The starting design was an antibody Fv modelled against a DUF3024 domain-containing protein from Pseudonocardia thermophila. All structures and outcomes described here are computed predictions, untested by experiment.

Target sequence: MSMVLAEEVRRRVAQWCAAQVSGVERRHRQVGYTVRGEVVTIADRRAPRYPELSTSWTSEPLVQLRLEDPAAGRWVAYRPGAEEGTWEPAGRSGEDPVALLDDVLAATR

Starting design: VH: QVQLQESGPGLVKPSQTLSLTCTVSAYSITSIGYWNWIRQHPGKGLEWIGYIVENGKTVYNPSLKSRVTISRDTSKNQFSLKLSSVTAADTAVYYCARLREYPSGFSWGQGTTLTVSS VL: DIQMTQSPSSLSASVGDRVTITCRASQNIENDLAWYQQKPGKVPKPLIYSSYSLESGVPSRFSGSGSGTDFTLTISSLQPEDVATYFCHQAYSKLWTFGAGTKLELK

Numbering runs sequentially along each chain and follows no antibody scheme. Binder residues are marked VH or VL, and unmarked residues belong to the target.

The Fv sat across a target loop carrying R49, Y50 and L53. VL D32 and VH E101 formed salt bridges with R49, VH Y34 and CDR-L3 surrounded Y50, and CDR-H2 covered L53. VH Y102 lay on the strand residues D44, R46 and E60, while VH Y27 reached E84 in another loop. Each variant was built on the best design so far, called the template, and compared with it.

## Variant 1: VL K94R

VL K94, in CDR-L3, rested against Y50 and E52. At a first look, changing it to arginine seemed neutral for predicted binding, and the template stayed as it was.

The arginine kept that packing and added a salt bridge to E52, while the hydrogen bond from the VL A91 backbone to R49 disappeared. Gain and loss may have cancelled, and exposed salt bridges are often worth little because water competes for both charges.

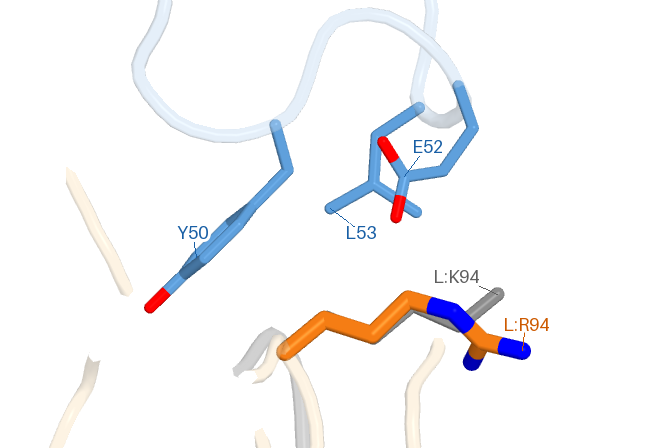
VL K94R beside target Y50, E52 and L53, with the old side chain gray, the new one orange and target residues blue. In every panel, a dashed line is a polar contact in that particular model; the text follows the consensus of the predictions, so the two can differ.

## Variant 2: VH Y34F/Y51R/V53F

VH Y34 touched Y50, while VH Y51 and VH V53 in CDR-H2 touched L53 and T55, respectively. When the three changes were introduced into the template, predicted binding weakened, and they were dropped.

The variant could not be placed reliably on the target. Putting a charge beside the nonpolar L53 was one plausible cost, but the lost hydroxyl or the added bulk could also have mattered.

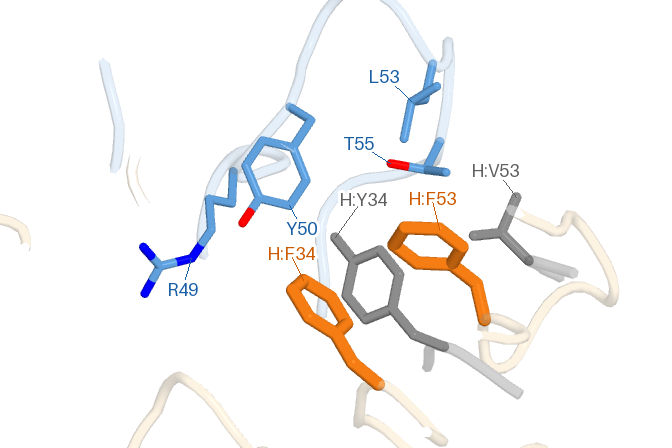
VH Y34F and VH V53F with target R49, Y50, L53 and T55.

## Variant 3: VL D32H

VL D32, in CDR-L1, formed a salt bridge with R49. Given histidine here, the binder was expected to bind less well, so the aspartate stayed.

The modelled pose was too uncertain to read contacts from. Histidine is mostly uncharged at neutral pH and probably could not replace a carboxylate as the partner of arginine.

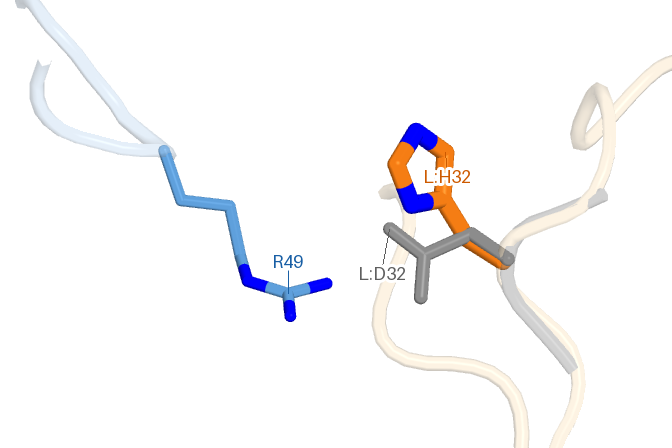
VL D32H near target R49, with the variant laid onto the template's pose.

## Variant 4: VL A91L

VL A91, in CDR-L3, hydrogen-bonded to R49 and Y50 through its backbone. Judged against the template, leucine conferred improved predicted binding and was carried forward.

VL L91 kept the backbone bond to Y50 and exchanged the one to R49 for packing. Arginine has a long hydrocarbon stem beneath its charge, which the larger side chain probably covered better than alanine could.

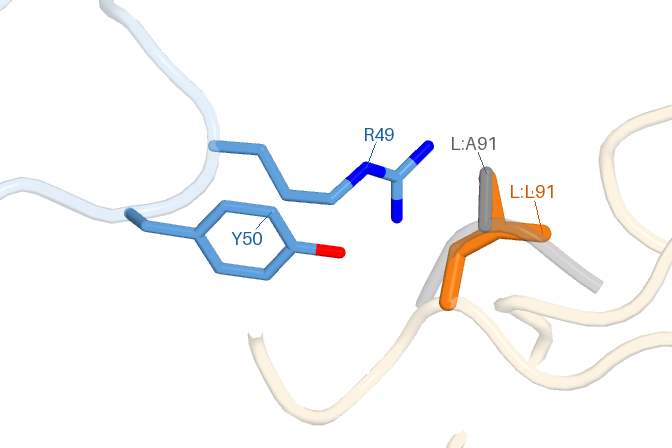
VL A91L with target R49 and Y50.

## Variant 5: VH Y34K/K57W/P103K

VH Y34 lay against Y50, VH K57 in CDR-H2 touched L53 and bonded to its backbone, and VH P103 in CDR-H3 met E60. Set against the template, this variant came out far worse in the prediction and was discarded.

No dependable pose emerged. The changes removed an aromatic ring, a flexible hydrogen-bond donor and a loop-stiffening proline all at once, so the cause could not be assigned.

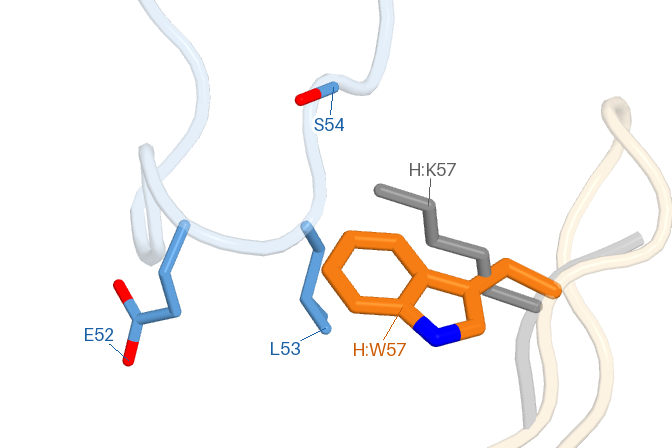
VH K57W near target E52, L53 and S54, with the variant laid onto the template's pose.

## Variant 6: VH A26L/VL W96F

VH A26, in CDR-H1, had no consistent target contact, and VL W96, in CDR-L3, hydrogen-bonded to Y50. Incorporating both changes left predicted affinity about the same, and the template was retained.

VH L26 leaned on E83 and made a backbone-to-backbone bond with E84, which also gained bonds from VH S28 and VH S31. VL F96 touched Y50 but could not donate a hydrogen bond. Some CDR-H2 bonds were lost too, so the gains may have been offset.

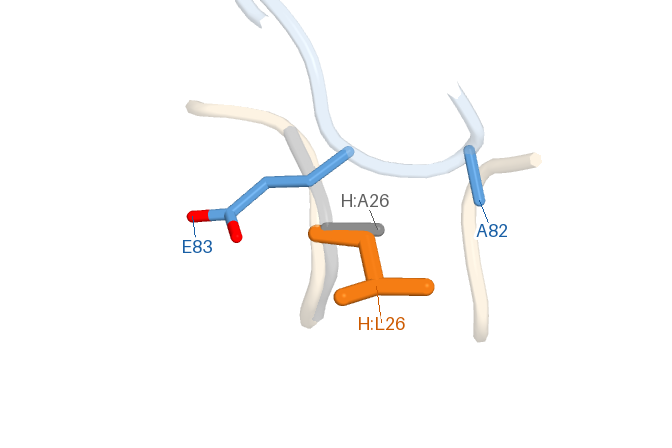
VH A26L near target A82 and E83, with the template laid onto the variant's pose.

## Variant 7: VH Y27L/Y34L

Of these CDR-H1 tyrosines, VH Y27 only grazed E84 in this template, while VH Y34 sat against Y50. On a quick reading, the paired leucines seemed to hurt predicted binding, and neither was kept.

Each leucine retained its predecessor's contact, but CDR-H2 lost contacts with S54, T55 and S56. One or both rings may have helped to seat that neighbouring loop.

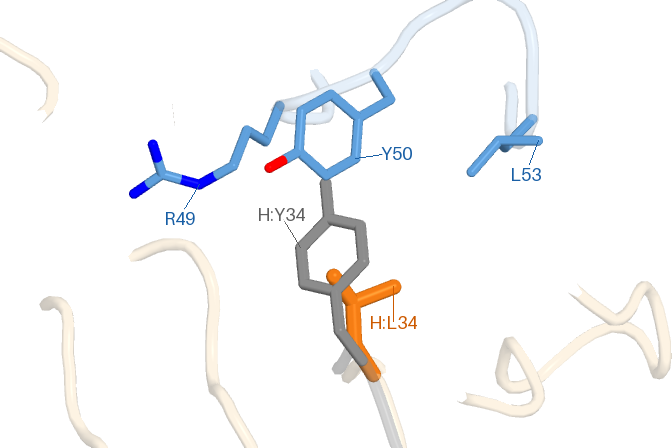
VH Y34L with target R49, Y50 and L53.

## Variant 8: VH Y34W

VH Y34, the neighbour of Y50, was next changed alone. When tryptophan was introduced, modelled binding weakened, and the tyrosine remained.

The larger ring reached R49 as well as Y50, but VH V53 and VH E54 lost their hold on T55, and VH E54 its bond to S56. As in the leucine variant, CDR-H2 contacts suffered, suggesting that tyrosine's size and shape suited this site.

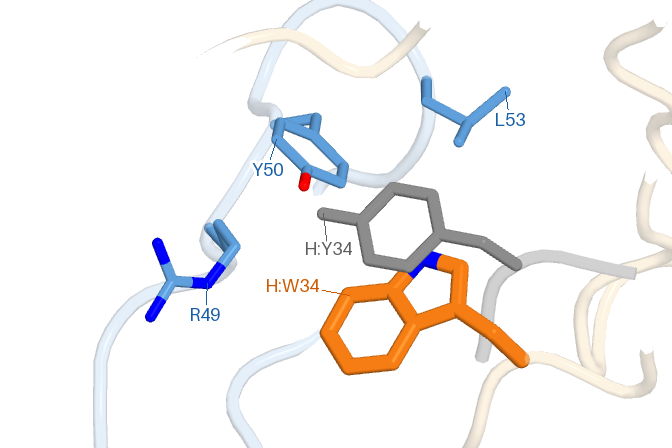
VH Y34W with target R49, Y50 and L53.

## Variant 9: VH A26L/G33H

Neither of these small CDR-H1 residues touched the target consistently. Given both changes, the binder was predicted to bind better, and this variant became the template.

VH L26 again met E83, and the hydrogen bonds around E84 reappeared. VH H33 lay against T55 and bonded to the S56 backbone. The broader CDR-H1 footprint apparently outweighed losses that included the salt bridge from VH E101 to R49. The histidine was never tried alone, so the credit belonged to the pair.

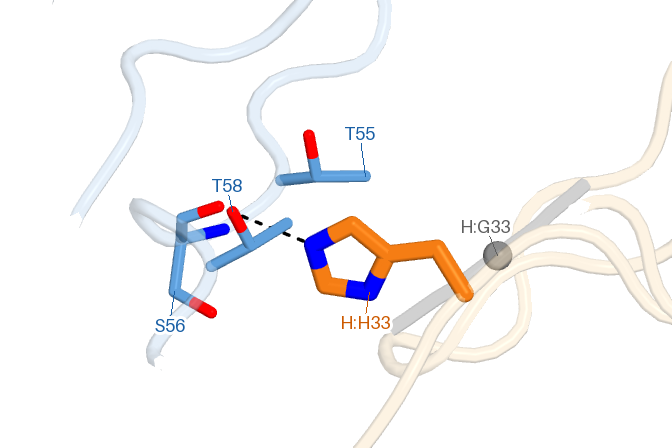
VH G33H with target T55, S56 and T58.

## Variant 10: VH Y27L

VH Y27 now rested against E84. Compared with the template, leucine here gave diminished predicted binding and was not adopted.

The leucine still touched E84, but VH H33 lost its contacts with T55 and S56 as VH I32 picked up S56 and T58. In this template, the tyrosine may have mattered mainly for how CDR-H1 was seated.

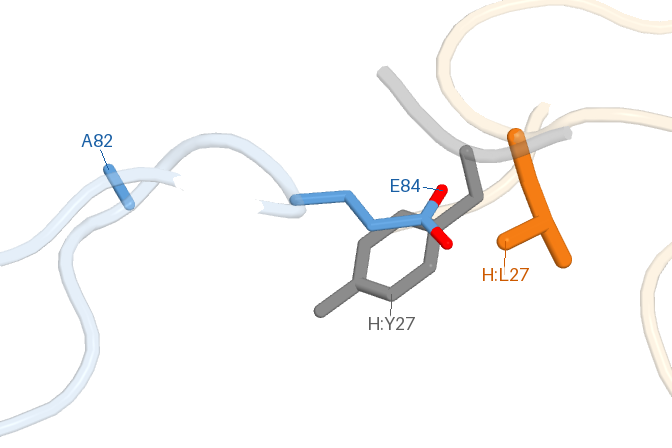
VH Y27L with target A82 and E84.

## Variant 11: VH K57R

VH K57 lay along L53 and hydrogen-bonded to S54. With the template as reference, the computed result for arginine was worse, so lysine stayed.

The arginine still touched L53 and bonded to the backbones of E52 and L53, yet VH H33 and VH V53 lost contacts around T55. Its bulkier tip may have nudged the surrounding loops, despite carrying the same charge.

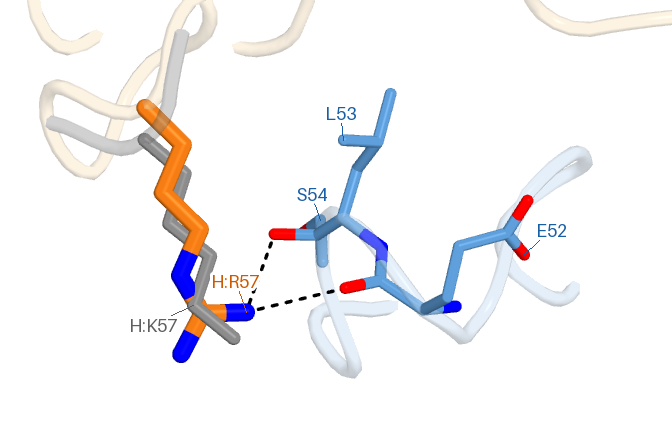
VH K57R with target E52, L53 and S54.

## Variant 12: VH L26D/VH Y102A/VL S93L

VH L26 engaged E83 and E84, VH Y102 in CDR-H3 lay on R46, and the backbone of VL S93 in CDR-L3 bonded to Y50. Incorporating these changes sharply reduced predicted affinity, and all were discarded.

The binder shifted, and none of the new residues held a lasting contact. Aspartate was probably repelled by the two glutamates, and alanine offered little surface in place of a ring, but the individual effects were not separated.

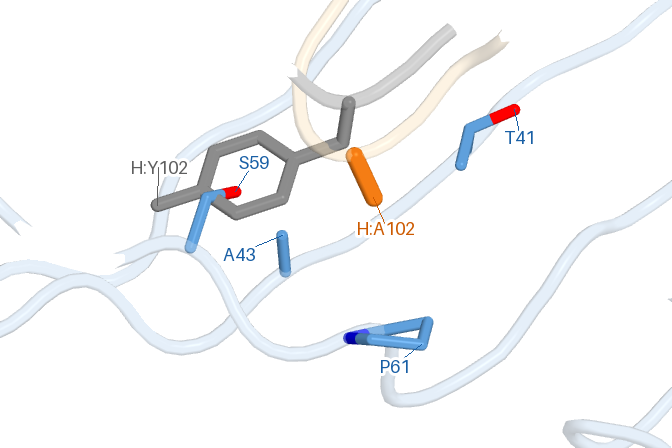
VH Y102A near target T41, A43, S59 and P61, with the template laid onto the variant's pose.

## Variant 13: VH L99F/VH F106L/VL S51A

VH L99 and VH F106 in CDR-H3, like VL S51 in CDR-L2, had no regular contact with the target. On first inspection, changing all three seemed to help predicted binding, and they entered the template.

Only VH F99 reached the target, just brushing R49. Elsewhere, VH H33 left T55 and S56 to bond with E60, VH I32 regained T58, and VH E101 met R46. Direct contacts did not explain the gain, which may have come from repacking within the binder.

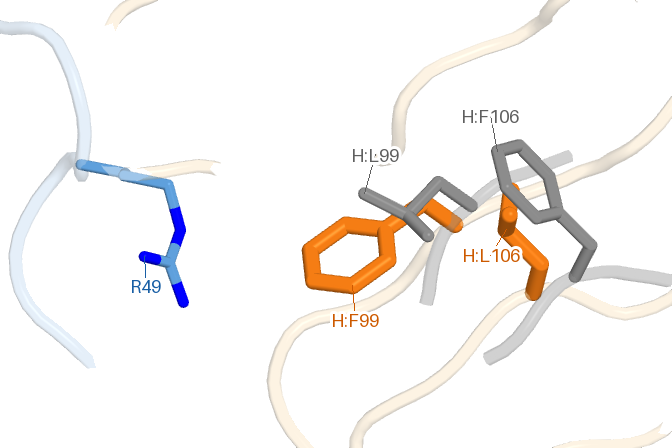
VH L99F and VH F106L with target R49.

## Variant 14: VH I32V

VH I32, in CDR-H1, sat on the strand residue T58. When valine was introduced, predicted binding was essentially unchanged, and the template stood.

Valine touched both S56 and T58. It shares isoleucine's branched, nonpolar shape, so the missing carbon was apparently dispensable.

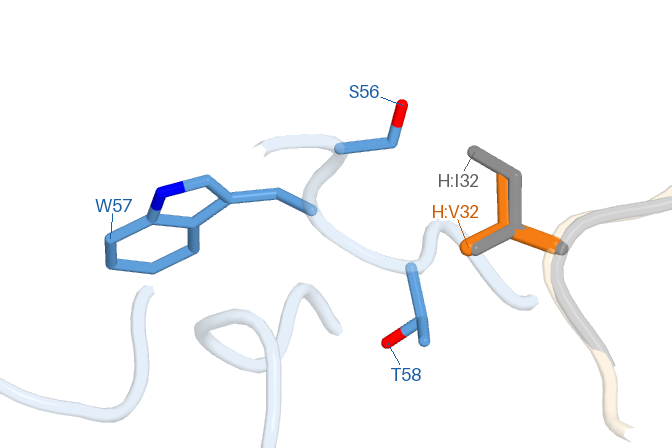
VH I32V with target S56, W57 and T58.

## Variant 15: VH Y27L/I32V

In the template, VH Y27 contacted E84 and VH I32 contacted T58. Given both smaller residues, the binder was expected to bind about as well, and the template was kept.

Leucine held E84, and valine again spanned S56 and T58. The earlier cost of VH Y27L did not recur, suggesting that it depended on context, either the template or the accompanying valine.

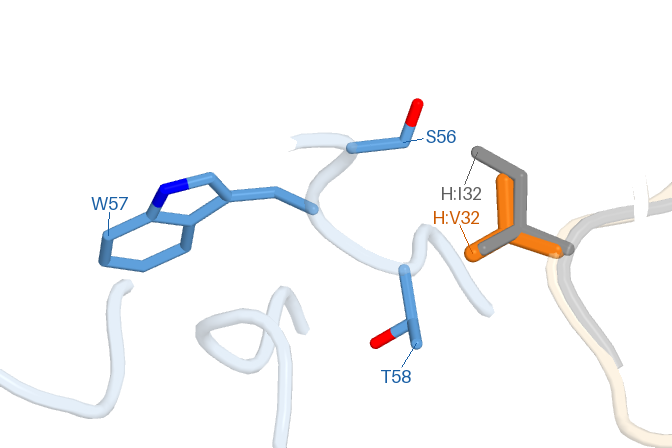
VH I32V in the double variant, with target S56, W57 and T58.

## Variant 16: VH Y27L/VH I32V/VL W96F

The same VH changes, at the contacts with E84 and T58, were joined by replacement of VL W96, which hydrogen-bonded to Y50. Judged against the template, the set made no appreciable difference to predicted binding and was not carried forward.

The VH replacements behaved as before, VL F96 settled against Y50, and VH Y102 lost touch with L62. Aromatic packing may have stood in for the hydrogen bond.

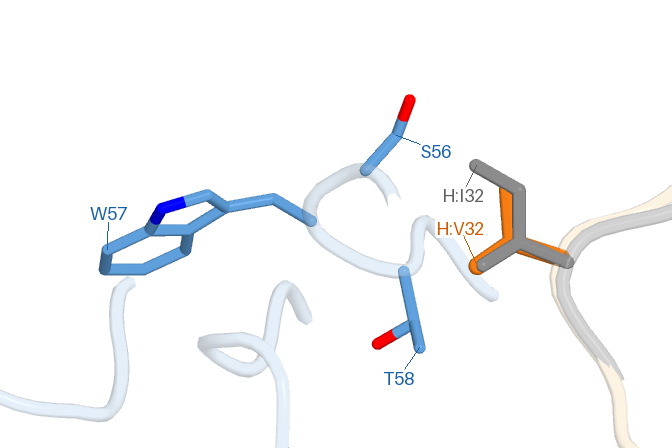
VH I32V in the triple variant, with target S56, W57 and T58.

## The resulting design

The best design was variant 13, carrying VH A26L/G33H/L99F/F106L and VL S51A/A91L. It was predicted to bind far better than the start, with a confidently modelled interface.

Final design: VH: QVQLQESGPGLVKPSQTLSLTCTVSLYSITSIHYWNWIRQHPGKGLEWIGYIVENGKTVYNPSLKSRVTISRDTSKNQFSLKLSSVTAADTAVYYCARFREYPSGLSWGQGTTLTVSS VL: DIQMTQSPSSLSASVGDRVTITCRASQNIENDLAWYQQKPGKVPKPLIYSAYSLESGVPSRFSGSGSGTDFTLTISSLQPEDVATYFCHQLYSKLWTFGAGTKLELK

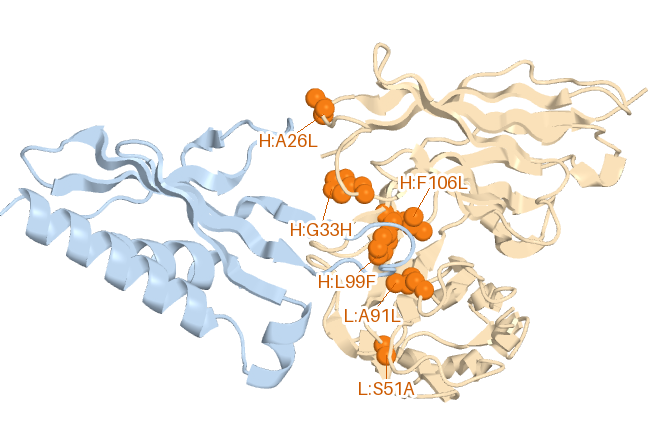
The whole final complex, with the target pale blue, the binder pale orange and side chains that differ from the start as orange spheres.

## What this target wants

The predictions favored a binder that enclosed the loop from R49 to L53. R49 suited acidic partners at VL 32 and VH 101, with leucine alongside at VL 91. Y50 suited tyrosine at VH 34 and an aromatic ring at VL 96. L53 was covered by VH Y51, VH V59 and VH K57, where lysine was preferred to arginine.

On the strands, the favored design laid VH Y102 across D44, R46, E60 and L62, and offered E60 polar partners in VH H33 and VH R100. T58 accepted isoleucine or valine at VH 32. At E83 and E84, it combined nonpolar packing from VH L26 with hydrogen bonds from CDR-H1.

The predictions argued against replacing VL D32 or VH Y34. Less certainly, since these came with other changes, they disfavored an acid at VH 26, arginine at VH 51 and alanine at VH 102. They also favored judging each change across the whole interface, because a new local contact often came with losses in a neighbouring loop.